# Fitting an antibody to the strands of an acyl-CoA thioesterase

An exposed β-sheet poses an awkward chemical problem: a binder must cover a shallow surface while replacing the water around its polar groups. On this acyl-CoA thioesterase from Actinomycetota, the site combined small and nonpolar strand residues with a scattering of acidic and basic ones. All structures were computed, and each change in binding reflected how a structure prediction model rated the interface, with nothing measured.

Target sequence: MSGSAEGGQHLYRGRVAWVDTDASGRIHFTAAFRWAEAAEHDLLRSLGHSFHGGFPRVDVQATYRAALRFDDAFELALGVVRVGRSSIAYAWTVHTGGRPAVEGRHSVVYVGDGERPLPLPEAFRGQLAGMLQAAPDGVPPS

Starting antibody variable domains: VH: EVQLQQSGPELVKPGASVKMSCKASGYNFVNYYINWVKQSHGKSLEWIGRIDPEDSTTFYNQKFKGKATLTVDKSSRTAHMELRSLTSADSALYFCVRPGFLSLYVLAYWGQGTTVTVSS VL: DILLTQSPAILSVSPGERVSFSCRASQSVRKELHWYQQRTNGSPRLVIKYANKLLSGIPSRFSGSGSGTDFTLSINSVESEDIADYYCQQYYSTPYTFGGGTKLEIK

The two are predicted to dock like this:
Amino acid sequence: MSGSAEGGQHLYRGRVAWVDTDASGRIHFTAAFRWAEAAEHDLLRSLGHSFHGGFPRVDVQATYRAALRFDDAFELALGVVRVGRSSIAYAWTVHTGGRPAVEGRHSVVYVGDGERPLPLPEAFRGQLAGMLQAAPDGVPPS
Amino acid sequence: EVQLQQSGPELVKPGASVKMSCKASGYNFVNYYINWVKQSHGKSLEWIGRIDPEDSTTFYNQKFKGKATLTVDKSSRTAHMELRSLTSADSALYFCVRPGFLSLYVLAYWGQGTTVTVSS
Amino acid sequence: DILLTQSPAILSVSPGERVSFSCRASQSVRKELHWYQQRTNGSPRLVIKYANKLLSGIPSRFSGSGSGTDFTLSINSVESEDIADYYCQQYYSTPYTFGGGTKLEIK
């Protein structure tokens, strides 16, 4: 009975790779966005969605709370926080060692094969709406 | 609505074991850890451990290793805790707790608690 | 284990007064400290996370401050519904630990 229609979050687990770091020995500031995108793709796959059309990123934000270094294990929790006619807003938090390291969000717009916003396919929009949670604990307002 | 419904009170004898349940509803069970917390009669709170319902991986407070065993049943969306070799020190109120949204370790949603009373 | 010391054990105040609860950690927990309210016969209820972030549904009279080792929960105008035990908890390192609690009473 568990499934995408009951709302909630998606968990993405990983380990900081060498390519995720920069000259400081900490993660490059963009690493968490790549992990969040991977988590988003995992979520969409679990809903049976294929990526045939475009979902360009239209807004991204992050706040860094703790350092992450090569080979640190991390857990990223990602959730759907808004579903519009053509848009999806995600929020996410990367945890390491039991504590938050990066808090972020990003929004995408459905454009299909073109460059203009199109309505989200009806069935897909319904699946996403079933996943929404009210302004959740620990998620900064957009 | 997130709910954690715990099993009823247990009266047990020293040396016995007890297994309590925590049935979850209102969210995707496999995507949130379930934590357990002990509250002794002096009202002190102790974290026992957590379980990942997706793969049953556990992490225990060392104080409770060998005392508590955490398991899950995905099909019924139920977490269990078994306490073994009971003594009067194990008499307490036991909570299951789910973390908050996007906050994997912040204990946000608490069950009503299961009272365990160990008496001869 | 990180020890959390809450003081005082009991706070007695009149309705409408400001009250502050203290929690001191034996070592820095940065901002990984949370506050819970527990009414008689109730379950703990999370009121503040990460030292100063108020949970949705918690009255704005509650606030939190501090970082490192010294933390404060405040209620700026106490109401009768605030009668409860208050606990701090750290999530900085395992085992996650709780303070011993402070009881709020209304005179």

Residues were numbered sequentially along each chain, without an antibody numbering scheme. Binder residues are labelled heavy or light, and CDR-H1 to CDR-H3 are the heavy chain's binding loops. Each round modified the best design so far, called the current lead.

## CDR-H1 and the target's N-terminal stretch

Round 1 made the replacement heavy Y32E, at a tyrosine that rested against target Q9. It was predicted to diminish binding sharply, and the model could no longer place the antibody reliably. A glutamate probably offered too little flat surface for the glutamine and brought a charge that was costly to bury.

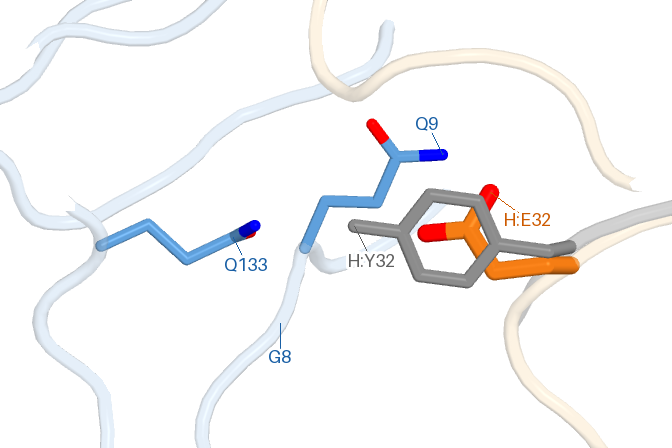
Heavy Y32E, laid onto the earlier pose near target G8, Q9 and Q133, with the old side chain gray, the new one orange and target residues blue. Throughout, dashed lines are the polar contacts of just the one model drawn; the discussion ignores those that don't recur across predictions.

Round 2 combined heavy Y33M, L104V and Y109N with light Y50P. Heavy Y33 had hydrogen-bonded to target E75, while heavy L104 lay against target L11, E75, A77 and H95. Heavy Y109 had grazed target D137, and light Y50 leaned on target P100. Together they were predicted to diminish binding greatly. No dependable complex emerged, so blame could not be assigned, although methionine lacked the hydroxyl that had engaged the target's glutamate.

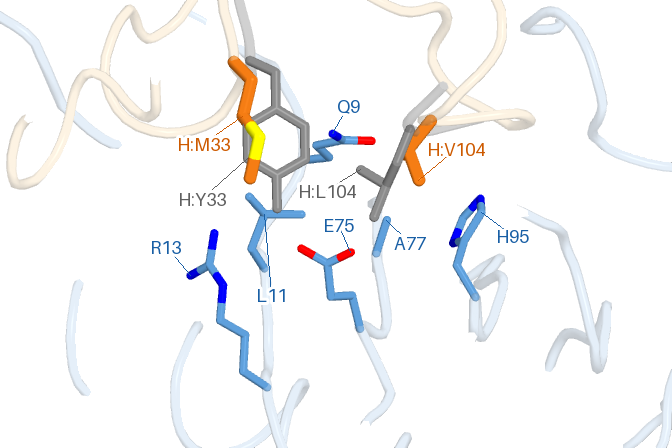
Heavy L104V and Y33M, laid onto the earlier pose near target Q9, L11, R13, E75, A77 and H95.

Round 3 paired heavy Y32F, again beside target Q9, with light Y91V, where the tyrosine had brushed target G98. The pair was predicted to boost binding and became the current lead. Heavy F32 covered target G8 as well as Q9, while light V91 made only glancing contacts. Elsewhere, heavy Y33 reached target L11, and heavy R50 and D55 formed salt bridges with target E75 and R13, respectively. Alongside round 1, this suggested that the ring at heavy 32 mattered more than its hydroxyl, though either replacement could have supplied the gain.

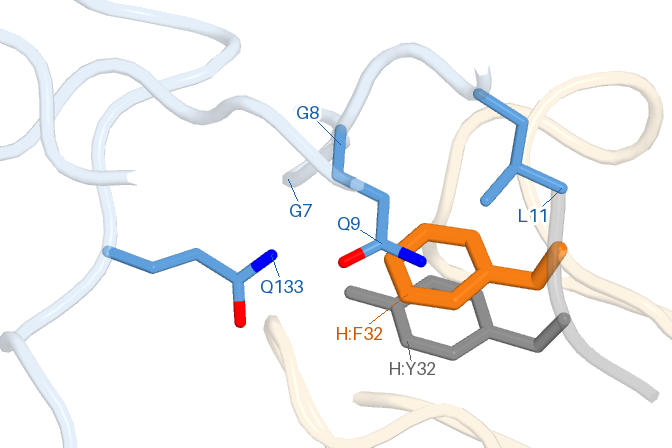
Heavy Y32F beside target G7, G8, Q9, L11 and Q133.

Round 4 tested heavy N28S alone, where asparagine had skimmed target E6 and G7. A boost in binding was predicted, and the serine was carried forward. Its backbone hydrogen-bonded to the backbone of target G7, perhaps because the smaller side chain let the two segments approach more closely.

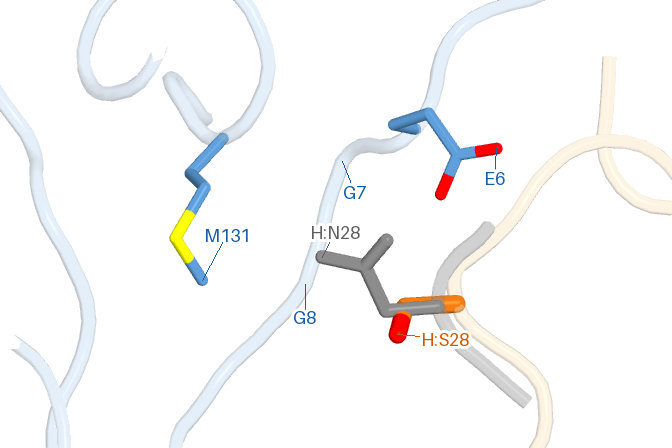
Heavy N28S beside target E6, G7, G8 and M131.

Round 5 introduced heavy N31P and Y105M with light L54I and Y96M. Heavy N31 had hydrogen-bonded to target Q9, and heavy Y105 to target E75 and G97. The light residues had just reached target D137 and G98, respectively. Predicted binding was severely diminished. Heavy P31 kept its backbone bond to target Q9 but lost the bond to that residue's backbone, and heavy M105 retained only packing on target G98. Removing polar side chains from both positions plausibly contributed.

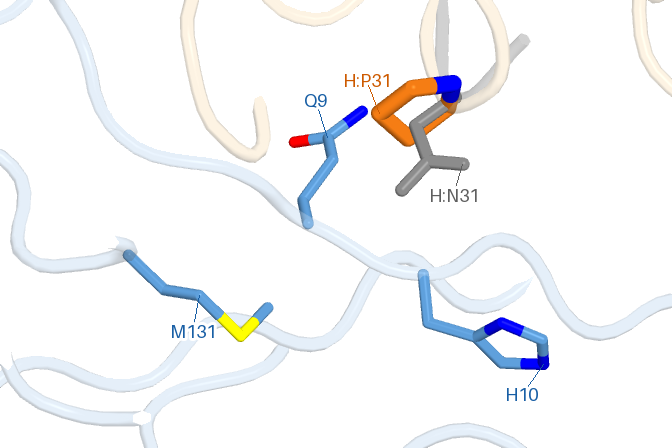
Heavy N31P beside target Q9, H10 and M131.

## CDR-H3 and the strand surface

Round 6 brought together heavy L102I and light K49M, V91F and Y96W. Heavy L102 had sat on target A77, L78 and A91, with backbone hydrogen bonds to target Q9 and T93. Light V91 had met target G98 through packing and a backbone bond, while light K49 and Y96 made marginal contacts. The set was predicted to diminish binding drastically, leaving no trustworthy pose. Isoleucine branches closer to the backbone than leucine and may have fitted poorly, but the larger light-chain rings could also have interfered.

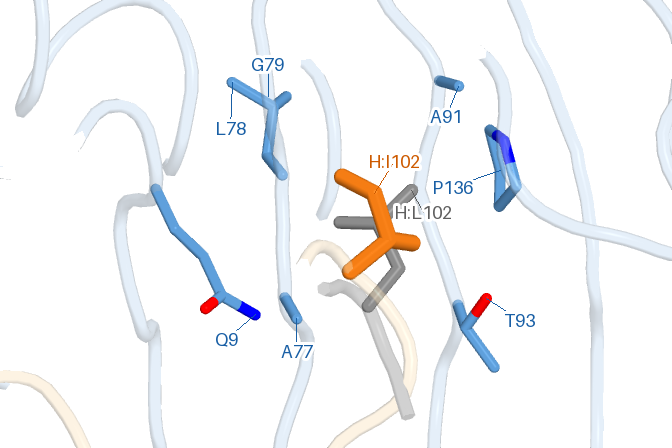
Heavy L102I beside target Q9, A77, L78, G79, A91, T93 and P136.

Round 7 coupled heavy S28V, at the backbone bond to target G7, with heavy F101Y, whose ring had touched target Q9, G79, V81, Q133 and P136. This variant was predicted to diminish binding. Heavy V28 packed on target E6 and G7 without the bond, and heavy Y101 kept only target Q9 and G79. The added hydroxyl may have displaced the ring from its nonpolar neighbours, though the two effects were not separated.

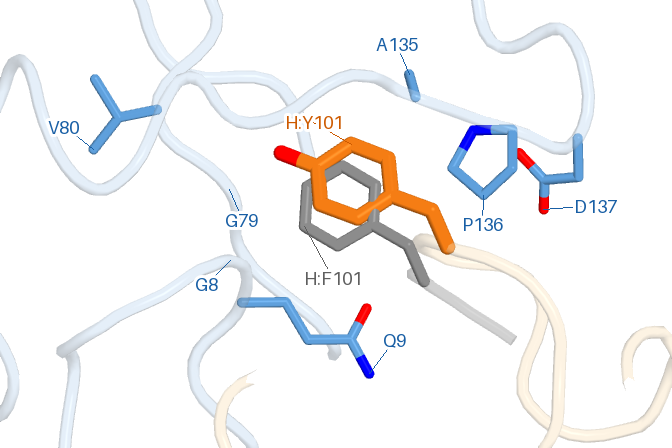
Heavy F101Y beside target G8, Q9, G79, V80, A135, P136 and D137.

Round 8 changed both positions again, through heavy S28A and F101N, and added heavy G26Y and light Y92F. Heavy G26 had grazed target A5, and light Y92 lay along target R99. The model predicted greatly diminished binding. Light F92 preserved its packing, but heavy Y26 found no stable partner, heavy A28 lacked the backbone bond, and heavy N101 scarcely reached the target. Losing the broad aromatic contact was a likely contributor.

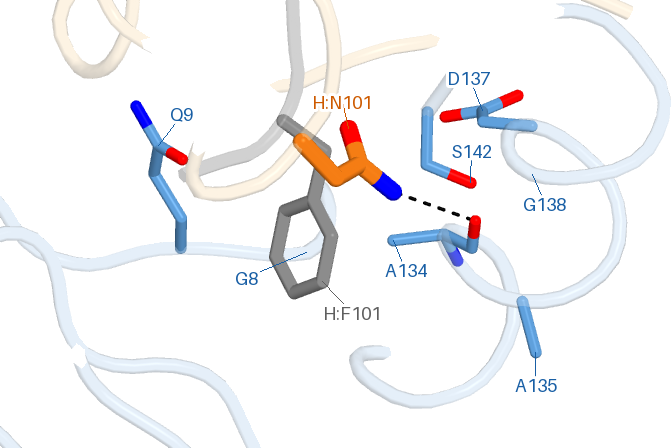
Heavy F101N beside target G8, Q9, A134, A135, D137, G138 and S142.

Round 9 tried heavy F101V at the same patch, with light Y96R at the fringe of target G98. Here too, binding was predicted to diminish steeply. Heavy V101 only brushed target Q9 and A134, light R96 made no lasting contact, and the hydrogen bonds to target G7 and G97 disappeared. Valine was nonpolar but apparently too short to substitute for phenylalanine.

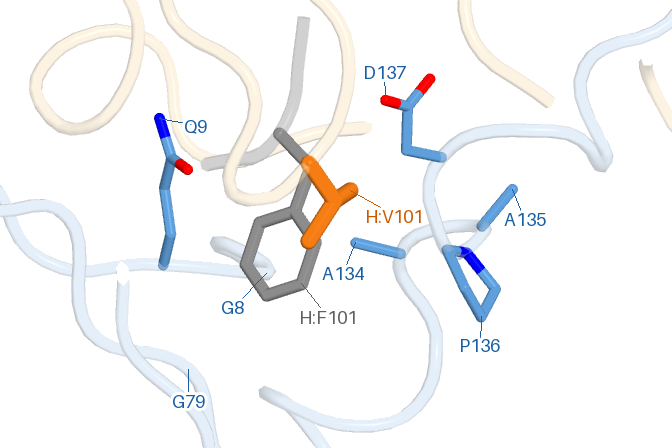
Heavy F101V beside target G8, Q9, G79, A134, A135, P136 and D137.

## The rim of the interface

Round 10 replaced four residues that had no consistent target contact, through heavy E54Y and L107I and light K31D and S93D. The combination was predicted to boost binding, and all four entered the current lead. Light D31 formed a salt bridge with target R65, light D93 formed another with target R99, and heavy Y54 packed on target R13. Heavy I107 stayed out of contact. Heavy N31 gained contacts with target H10 and L11, while the salt bridges from heavy R50 and D55 lapsed. Arginine offers both a positive charge and a flat face, so acids and a ring were plausible partners, although no replacement was tested alone.

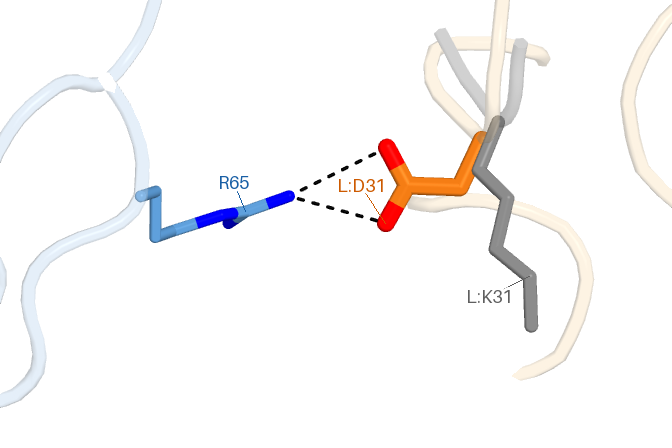
Light K31D beside target R65, with the old binder laid onto the new pose.

Round 11 made heavy T57K, away from the target, and heavy G100A, where glycine had lightly touched target Q9. Predicted binding was essentially unchanged, and neither was kept. The lysine found no partner and the alanine made the same faint contact, suggesting room for a methyl group but little benefit from it.

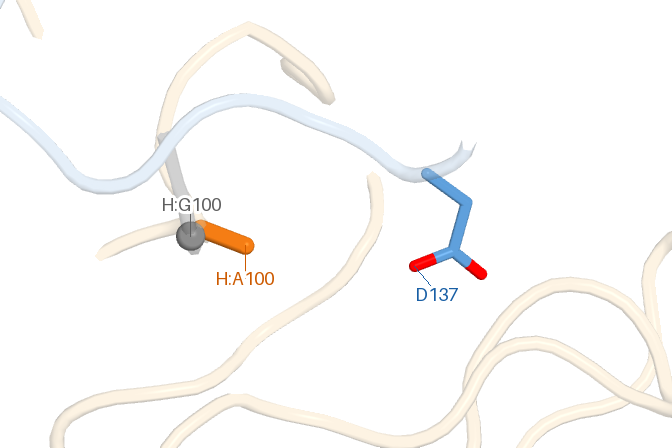
Heavy G100A beside target D137.

Round 12 combined heavy R98Y and G100R with light S56L and Y92F. Heavy G100 had skimmed target Q9, light Y92 had packing and a backbone bond with target R99, and the other two had no regular contact. A large drop in binding was predicted. Light F92 kept both interactions and the other new residues did not engage, yet heavy Y54 lost target R13 and light D93 lost its salt bridge. The direct contacts did not explain this; an altered CDR-H3 shape was one possibility.

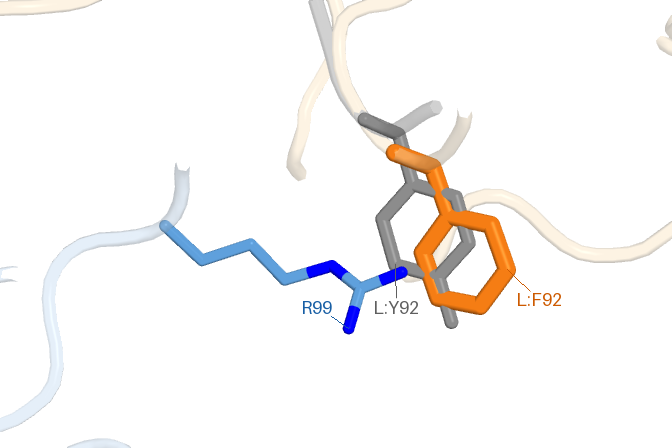
Light Y92F beside target R99.

## The heavy-chain loops and their neighbours

Round 13 introduced heavy Y27M, S28Q, L102N and Y105G. The first two positions had by then only grazed the target around E6 and G7. Heavy L102 had covered target A77, L78, A91 and W92, and heavy Y105 had contacted target E75, H95 and G98. These replacements were predicted to diminish binding heavily, and no reliable arrangement was found. Putting an amide on a nonpolar patch while deleting a nearby ring probably undermined the central contacts.

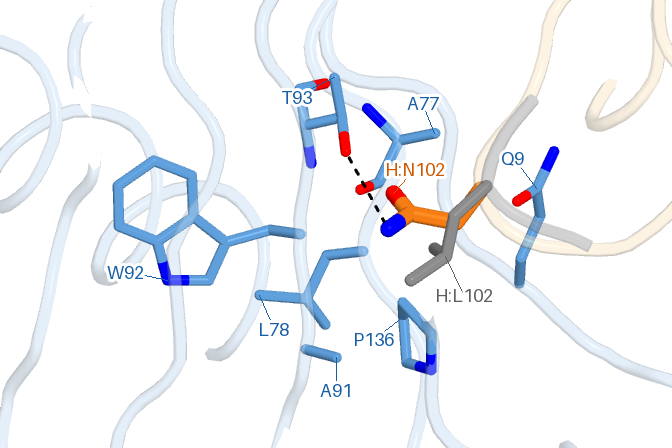
Heavy L102N beside target Q9, A77, L78, A91, W92, T93 and P136.

Round 14 joined heavy V30I to heavy G100A, at residues that had brushed target R13 and Q9, respectively. Binding was predicted to hold about level, so the current lead stood. Both contacts remained faint, and small gains and losses elsewhere apparently cancelled.

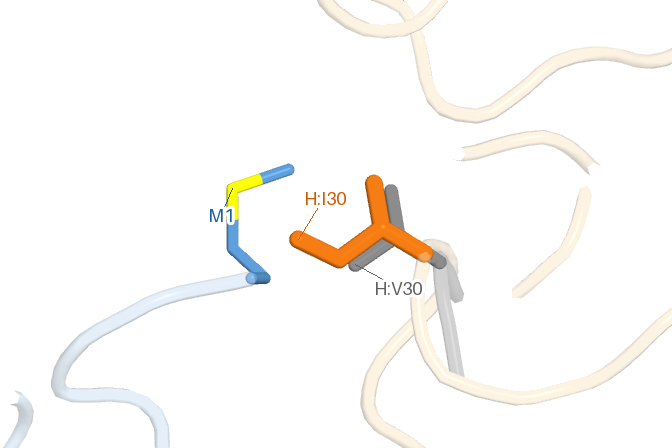
Heavy V30I beside target M1.

Round 15 tested heavy S103W alone, at a serine with no persistent target contact. It was predicted neither to boost nor to diminish binding appreciably, and was not retained. The tryptophan did pack on target T93, P100 and E103. The cost of accommodating it near polar groups may have offset the extra contact.

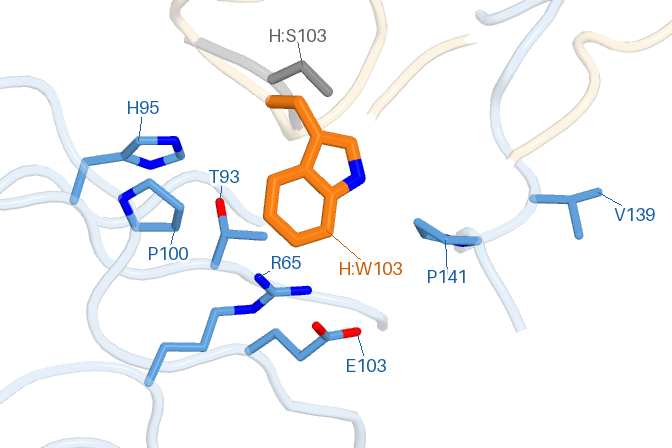
Heavy S103W beside target R65, T93, H95, P100, E103, V139 and P141.

Round 16 combined heavy F32Y, Y33I and L102R with light L54V. The heavy residues had engaged, in order, target Q9, target L11 and E75, and the patch around target A77; light L54 had grazed target G138. The variant was predicted to diminish binding profoundly, and its position on the target became uncertain. Burying arginine on a nonpolar patch and losing the hydrogen bond to target E75 were both plausible causes.

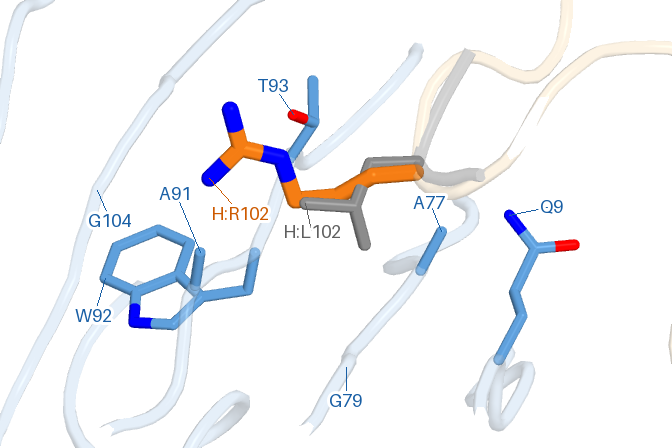
Heavy L102R beside target Q9, A77, G79, A91, W92, T93 and G104.

## What this target asks of a binder

The best design was the lead from round 10, carrying heavy N28S, Y32F, E54Y and L107I and light K31D, Y91V and S93D. Its interface was modelled with confidence, and it was predicted to bind far better than the starting antibody.

Its sequence: VH: EVQLQQSGPELVKPGASVKMSCKASGYSFVNFYINWVKQSHGKSLEWIGRIDPYDSTTFYNQKFKGKATLTVDKSSRTAHMELRSLTSADSALYFCVRPGFLSLYVIAYWGQGTTVTVSS VL: DILLTQSPAILSVSPGERVSFSCRASQSVRDELHWYQQRTNGSPRLVIKYANKLLSGIPSRFSGSGSGTDFTLSINSVESEDIADYYCQQVYDTPYTFGGGTKLEIK

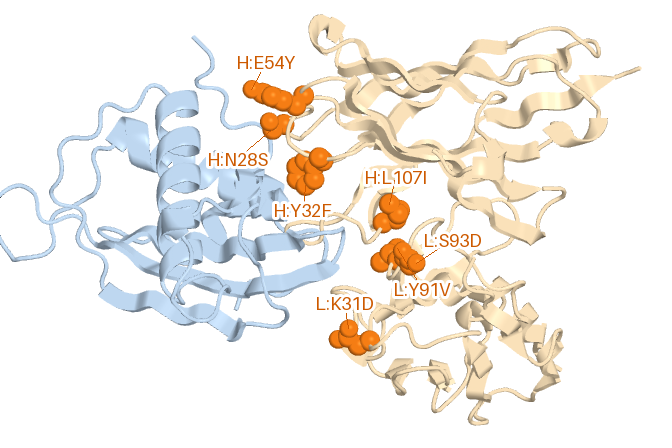
The whole final complex, with the target pale blue, the binder pale orange and side chains that differ from the start as orange spheres.

The predictions favored a nonpolar CDR-H3 centre, with heavy F101 over target G79 and V81, heavy L102 over target A77 and A91, and heavy L104 against target L11 and H95. Every variant that altered these residues fared worse, though each also carried other replacements. Around that centre, they favored heavy N31 and a ring at heavy 32 for target Q9, tyrosines at heavy 33 and 105 to hydrogen-bond with target E75, and serine at heavy 28.

At the rim, the favored design met the target's arginines with acids and rings: heavy D52 and Y54 at target R13, light D31 at target R65, and light Y92 and D93 at target R99. The predictions argued against an acid at heavy 32 and, less directly, against shrinking heavy F101, making heavy 102 polar or charged, or removing the two hydrogen-bonding tyrosines. Extra bulk at heavy 103 added contact without improving predicted binding.